Mutational analysis of a minibinder against a Pseudomonas antitoxin domain protein

The target was an antitoxin Xre/MbcA/ParS-like toxin-binding domain-containing protein from Pseudomonas.

Target sequence: MAFTLRDGLPADAYAQYRLHLACLTGVPADTREDEAANLVDGGFDRAVLHLLLELSNPVPVRIPADDAQTDAPKYSPDFSRTLYGIASGIALAFTVFGEKDKALRWLKKPKDRFEGRTPLDVLQDDEGQEQVITMLVQIGEGIGA

Starting minibinder sequence: SDDLSGLPHPEILRIARFAAYQYLEEGSPEQKEFLRIIEDAARKGPADLEATRRVVDYRKKVKAR

The two are predicted to dock like this:
Amino acid sequence: MAFTLRDGLPADAYAQYRLHLACLTGVPADTREDEAANLVDGGFDRAVLHLLLELSNPVPVRIPADDAQTDAPKYSPDFSRTLYGIASGIALAFTVFGEKDKALRWLKKPKDRFEGRTPLDVLQDDEGQEQVITMLVQIGEGIGA
Amino acid sequence: SDDLSGLPHPEILRIARFAAYQYLEEGSPEQKEFLRIIEDAARKGPADLEATRRVVDYRKKVKAR
């Protein structure tokens, strides 16, 4: 059975993670994870990208050509899922490190584990999101969470 | 970019609320004032361009530090 982040964190850490995620994405903190996926598939608005660009700078966010050129109110489902993965990684880092500046520095520093890529860059790959999330959970366990 | 032009009113307010919590100390007089300005703009709605302008201008000041 698939591991979920809810099962991998203490209840108070998971709640804090969901509050950070809600602040970044607008997905309410009390939304079930399966319903959150449905909300993401409905598409994120431009504010989500704006906030993620502000936090990720100077690490670029890769924007698909169709999404970069649209004046539609919401991004495509595929790009919205990528944004959600980035936001999830940032929210978890905020939770694990307990300080936003420290979390952002960690997310922007190249890691040997990721072959010189930053965690923020790796979060933008489908397979990379799980790798970054796993590392953050391990860090949280080691800090005594 | 830091340019909010062209964004819908609810998105401007969400970005501003984020700035209030991200860049201002929790409970500070500046944070409380900014949140009041944001909520005033929310009550007045998108047609009140002056209320929206105050939000945008305050955010610029907060980020210029």

All structures and binding effects described here were predicted by a model, and experiments might show otherwise.

The first design, p.Leu7Phe, was predicted to be strongly deleterious. The binder's Leu7, in a loop, had packed against target Arg46, and with phenylalanine no reliable binding pose emerged. The rigid aromatic ring may have fitted poorly in the space that leucine occupied.

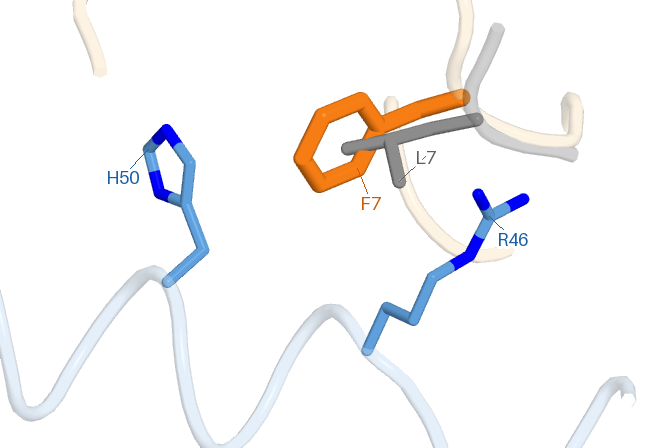
The p.Leu7Phe variant overlaid on the earlier pose near target Arg46 and His50, with the old side chain in gray, the new in orange and target residues in blue. Throughout, dashed lines are the polar contacts of just the one model drawn; the text follows the consensus of the predictions, so the two can differ.

With p.Tyr23Arg, the modelled interface deteriorated sharply. Tyr23, in the binder's first helix, had lain against target Glu54 and hydrogen-bonded to it. Arginine could in principle pair with that carboxylate, yet the complex could not be modelled confidently, suggesting that opposite charge was no substitute for the ring.

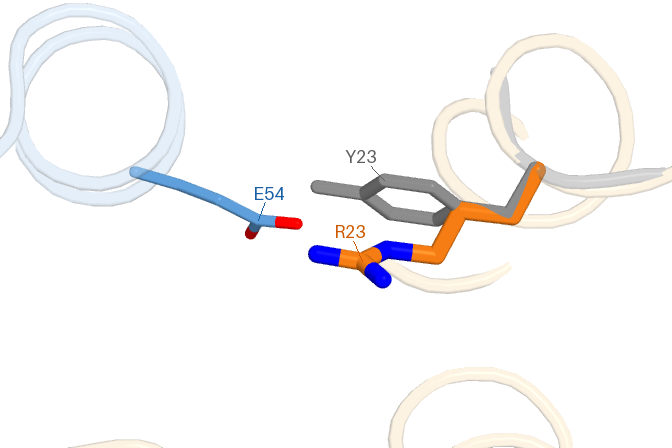
The p.Tyr23Arg variant overlaid on the earlier pose, beside target Glu54.

The p.Leu35Ala design was expected to be a much weaker binder than the starting sequence. Its position on the target became uncertain, although Leu35, in the second helix, had made no persistent target contact. The interface offered no explanation.

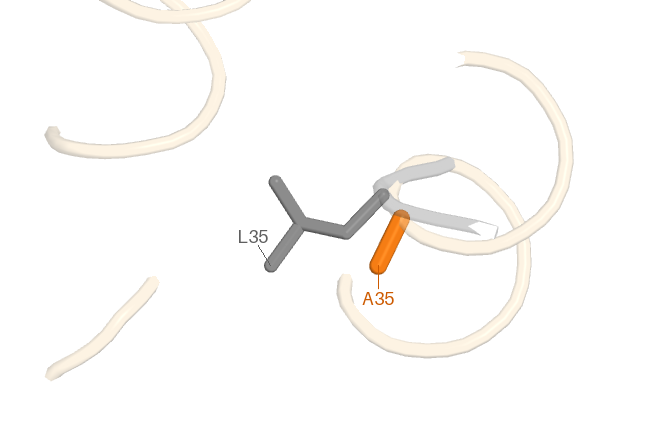
The p.Leu35Ala variant overlaid on the earlier pose, with no target residue near enough to draw.

Together, p.Gly6Tyr and p.Tyr23Phe were predicted to be deleterious. The backbone of the binder's Gly6 had hydrogen-bonded to target Arg46, and Tyr23 to target Glu54. The variant had no dependable pose, and the effect of a bulkier loop could not be separated from that of the missing hydroxyl.

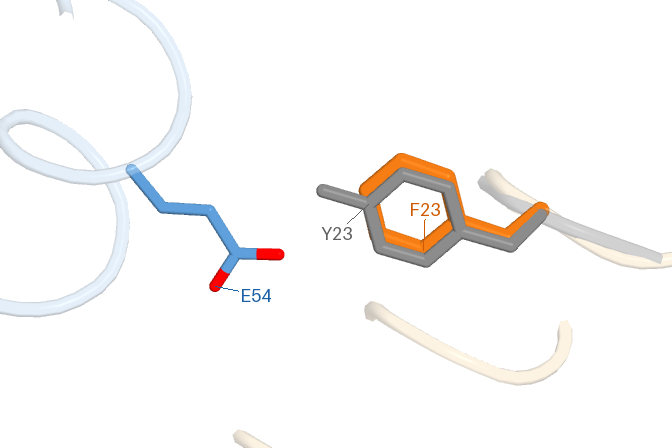
The p.Tyr23Phe mutation overlaid on the earlier pose, next to target Glu54.

The modelled interface also deteriorated with p.Glu11Val. In the first helix, Glu11 had hydrogen-bonded to the backbone of target Arg46 and Ala47, despite lying near the like charge of Asp45. Valine still packed on Asp45 and Ala47 but could not form those bonds, which apparently outweighed any relief from repulsion. Elsewhere, binder Arg14 gained packing on Ala47, while Tyr23 lost its packing on Glu54.

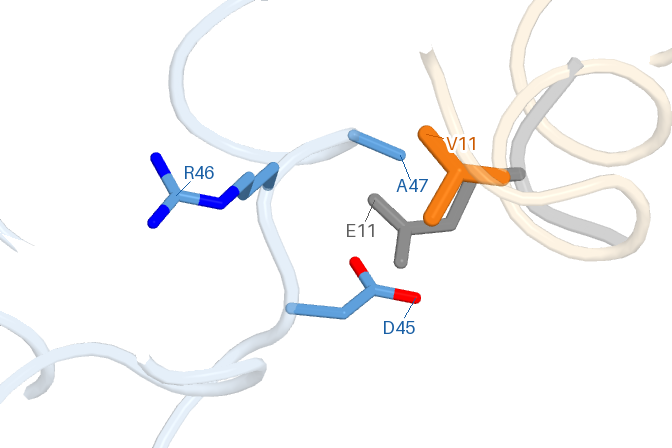
The p.Glu11Val mutation with target Asp45, Arg46 and Ala47.

The p.Pro8Thr mutation was predicted to be beneficial, and this design became the current lead. The binder's loop residue Pro8 had only grazed target Arg46; threonine made no lasting contact, and binder Glu11 lost its hydrogen bond to the Ala47 backbone. These changes did not account for the gain, although removing proline may have relaxed the loop.

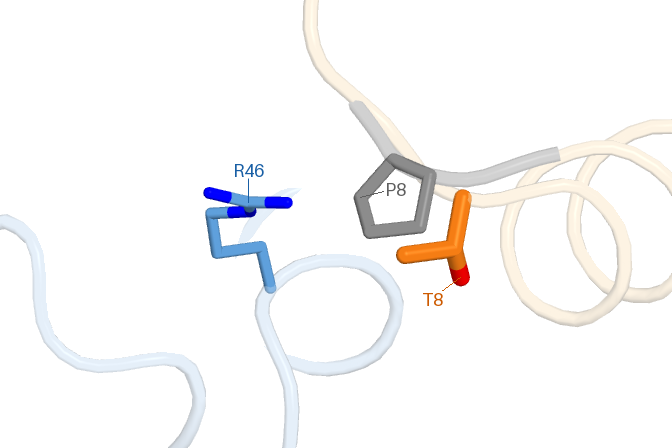
The p.Pro8Thr mutation near target Arg46.

A design combining p.Thr8Leu and p.Arg14Leu was expected to bind far more weakly than the current lead. Thr8 had no stable partner, whereas Arg14, in the first helix, had packed on target Gly26 and formed a salt bridge with Asp45. No convincing pose remained. Losing polar chemistry at position 14 was a plausible cause, but neither mutation was tested alone.

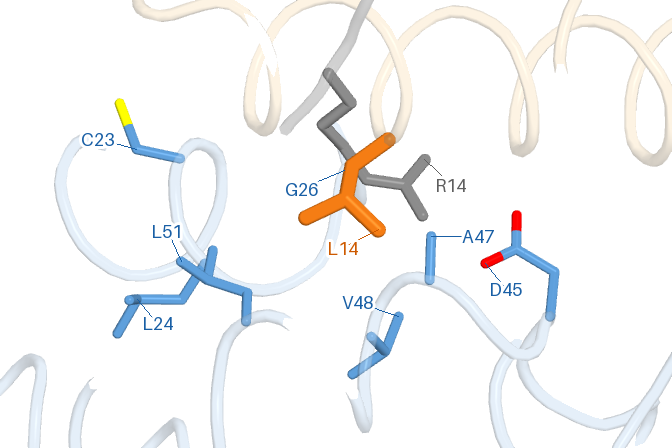
The p.Arg14Leu mutation among target residues including Leu24, Gly26, Asp45 and Ala47.

The p.Leu7Ala mutation was predicted to be highly deleterious. It removed most of the side chain that had rested on target Arg46 and left the binding mode unresolved. Since both a smaller and a larger residue had fared badly, this position seemed to require a close steric fit.

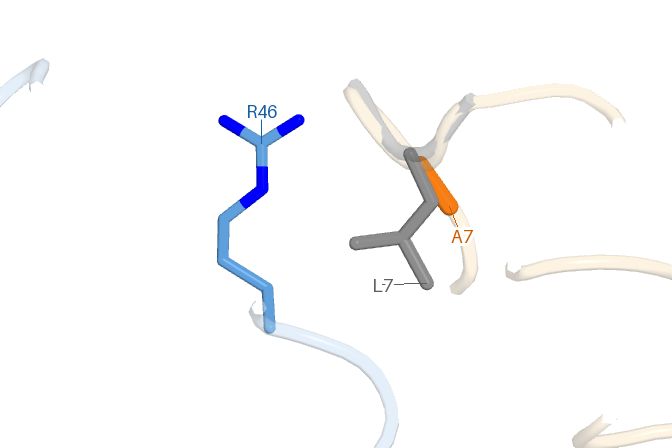
The p.Leu7Ala variant overlaid on the earlier pose, beside target Arg46.

When p.Glu11Lys was paired with p.Lys63Arg, the modelled interface deteriorated severely. Glu11 had packed along target Asp45, Arg46 and Ala47 and bonded to the Arg46 backbone, while Lys63, in the third helix, had formed a salt bridge with target Glu54. The variant could not be placed reliably. Lysine, like valine, cannot accept a side-chain hydrogen bond, making position 11 the likelier, though unproven, cause.

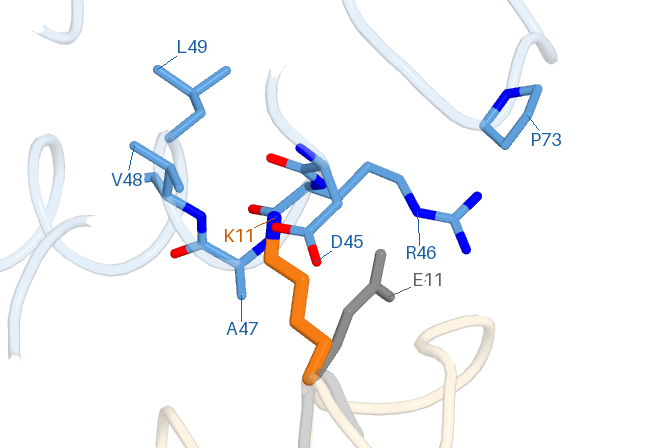
The p.Glu11Lys mutation overlaid on the earlier pose, with target residues including Asp45, Arg46 and Ala47.

Combining p.Tyr23Thr with p.Arg59Glu was predicted to be strongly deleterious. Both binder residues had engaged target Glu54, Tyr23 by packing and a hydrogen bond, and Arg59, from the third helix, by a salt bridge. The shortened side chain, the new like charge or both could explain why no credible pose was found.

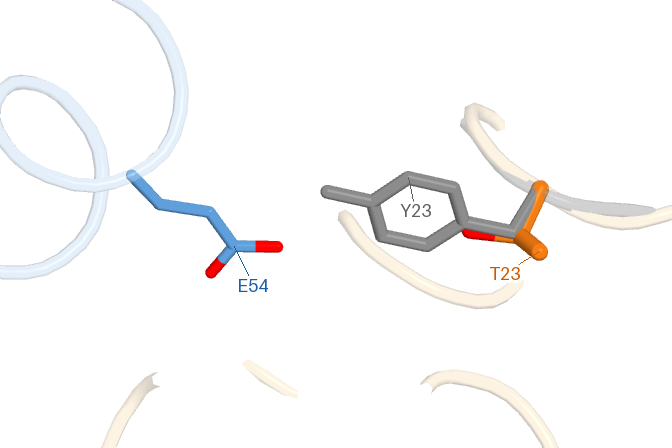
The p.Tyr23Thr mutation overlaid on the earlier pose, near target Glu54.

With p.Arg14His, the modelled interface improved, and the design became the current lead. Arginine's salt bridge to target Asp45 and packing on Gly26 gave way to hydrogen bonds with the backbone of Cys23 and Leu24 and packing on Thr25 and Ala47. Binder Phe18 and Tyr21 also gained contact with Cys23. The compact, polar ring may have let the first helix settle more closely against the target.

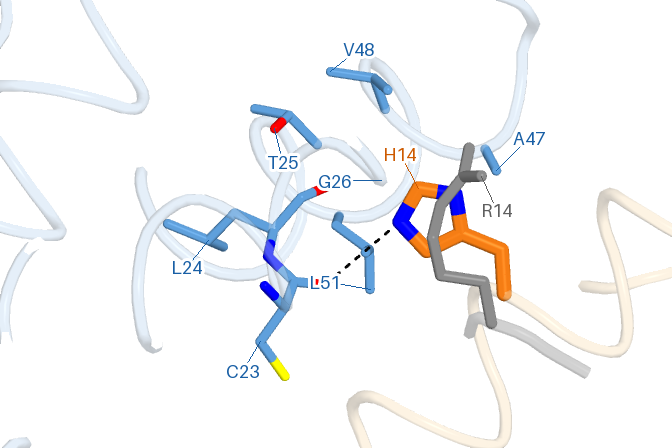
The p.Arg14His mutation with target residues including Cys23, Leu24, Thr25 and Ala47.

The p.Gln22Met design was expected to be a stronger binder and was carried forward. In the previous lead, the first-helix residue Gln22 had packed on target Lys100. Methionine kept that contact and also reached Phe94, probably because a flexible, nonpolar side chain suited the aromatic ring and the hydrocarbon portion of the lysine better than an amide did.

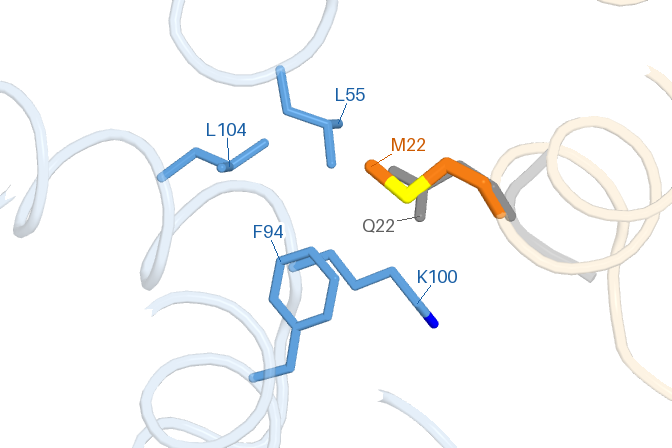
The p.Gln22Met mutation with target Leu55, Phe94, Lys100 and Leu104.

The pair p.Gly6Pro and p.Tyr23His was predicted to be roughly neutral and was not retained. The binder's hydrogen bonds from these positions to target Arg46 and Glu54 both gave way to marginal contacts. Neither bond therefore appeared indispensable, although opposing effects of the two mutations could have cancelled.

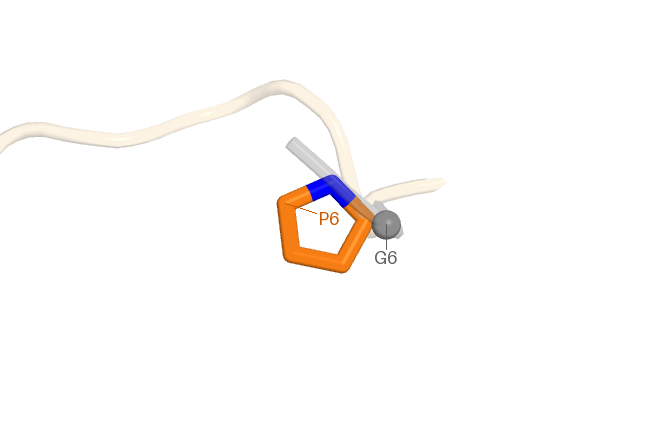
The site of p.Gly6Pro, with no target residue near enough to draw.

Introduced together, p.Lys32Arg and p.Leu35Lys were predicted to be beneficial, and both passed into the current lead. Neither second-helix position contacted the target consistently before or after, so any effect was presumably indirect and could not be assigned to one mutation. Given the earlier alanine result, position 35 may have needed a long side chain more than leucine specifically.

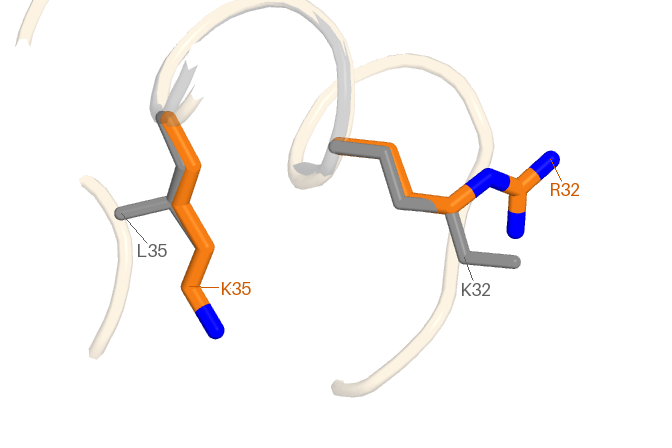
The p.Lys32Arg and p.Leu35Lys mutations, with no target residue within drawing distance.

A much weaker binder was expected from p.Ile15Thr with p.Tyr21Val, both in the first helix. Threonine kept isoleucine's contacts with target Ala47, His50 and Leu51, but brought a hydroxyl to a largely nonpolar patch. Tyr21 had hydrogen-bonded to target His20 and packed on His20, Cys23 and Lys100; valine reached only Cys23. Polar links from binder Gly6 and Glu11 to Arg46, and from Tyr23 to Glu54, also disappeared, suggesting a wider disturbance.

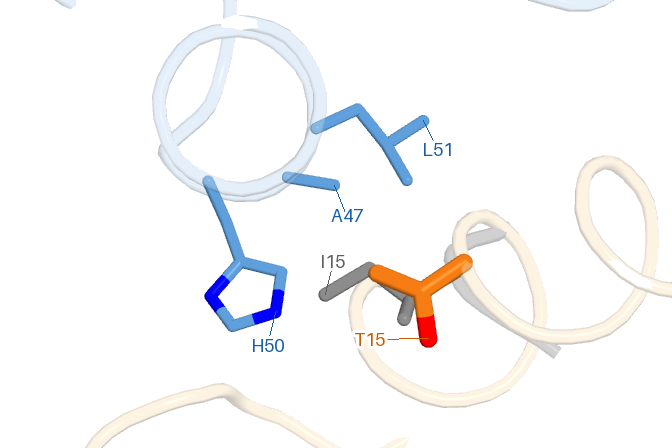
The p.Ile15Thr mutation with target Ala47, His50 and Leu51.

The modelled interface deteriorated markedly with p.Ile15Leu and p.Phe18Tyr. Leucine retained target Ala47 and His50 but lost Leu51. One helical turn away, Phe18 had packed on target Leu24, Leu51 and Leu55, and tyrosine lost Leu24. Binder His14 also lost both bonds to the target backbone. Altered branching, the added hydroxyl or both may have shifted the helix on this hydrophobic surface.

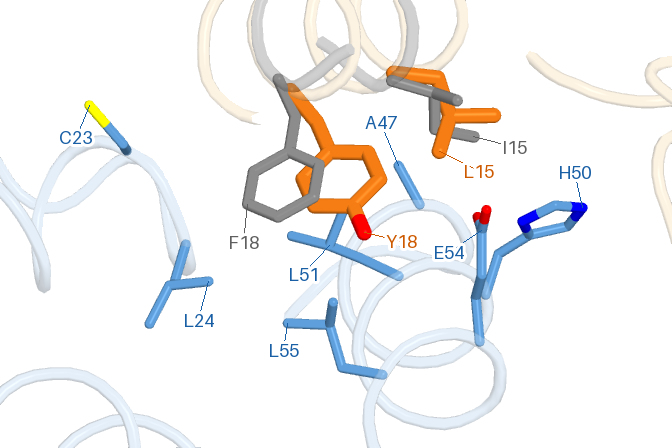
The p.Ile15Leu and p.Phe18Tyr mutations with target residues including Leu24, Ala47, His50, Leu51 and Leu55.

On its own, p.His14Gln was predicted to be strongly deleterious. Glutamine kept only the packing on target Ala47, losing the Thr25 contact and the hydrogen bonds to the Cys23 and Leu24 backbone. Polarity alone thus seemed insufficient, as glutamine reproduced neither histidine's ring contacts nor the salt bridge arginine had made.

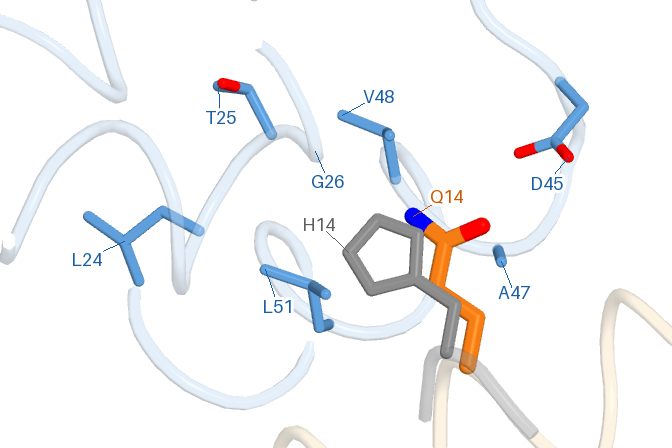
The p.His14Gln mutation with target residues including Leu24, Thr25 and Ala47.

The p.Tyr21Met design was expected to be a weaker binder than the current lead. Methionine still packed on target Cys23 and Lys100 but, like valine, lost both the hydrogen bond and the packing with His20. Engaging that histidine was probably part of tyrosine's contribution.

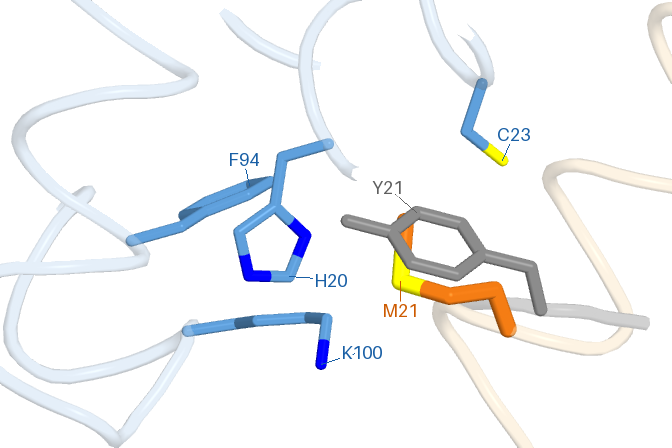
The p.Tyr21Met mutation with target His20, Cys23, Phe94 and Lys100.

The best design overall carried p.Pro8Thr, p.Arg14His, p.Gln22Met, p.Lys32Arg and p.Leu35Lys. It had a confidently modelled interface and was expected to be a much stronger binder than the starting sequence.

Final minibinder sequence: SDDLSGLTHPEILHIARFAAYMYLEEGSPEQREFKRIIEDAARKGPADLEATRRVVDYRKKVKAR

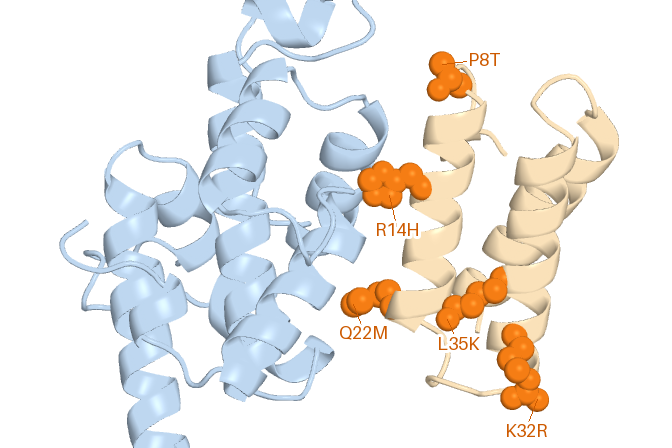
The final complex, with the target in pale blue, the binder in pale orange and side chains that differ from the start as orange spheres.

The predictions favored an interface carried mainly by the binder's first helix. At its nonpolar center, Ile15 covered target Ala47, His50 and Leu51, Phe18 covered Leu24, Leu51 and Leu55, and Met22 reached Leu55, Phe94 and Lys100. Polar rings were preferred alongside, with His14 bonding to the target's Cys23 and Leu24 backbone and Tyr21 to His20. Target Arg46 was best met by a leucine at binder position 7 and a glutamate at 11, which formed a salt bridge with it in the final model. Target Glu54 was served by the positive charges of binder Arg59 and Lys63 and by a ring at position 23, where histidine was tolerated in one combination.

The predictions disfavored resizing Leu7, removing the Glu11 carboxylate, exchanging His14 for glutamine or Tyr21 for methionine, and placing arginine at 23 or alanine at 35. Changes to Ile15 or Phe18 and a negative charge at 59 also appeared best avoided, although that evidence came only from paired mutations.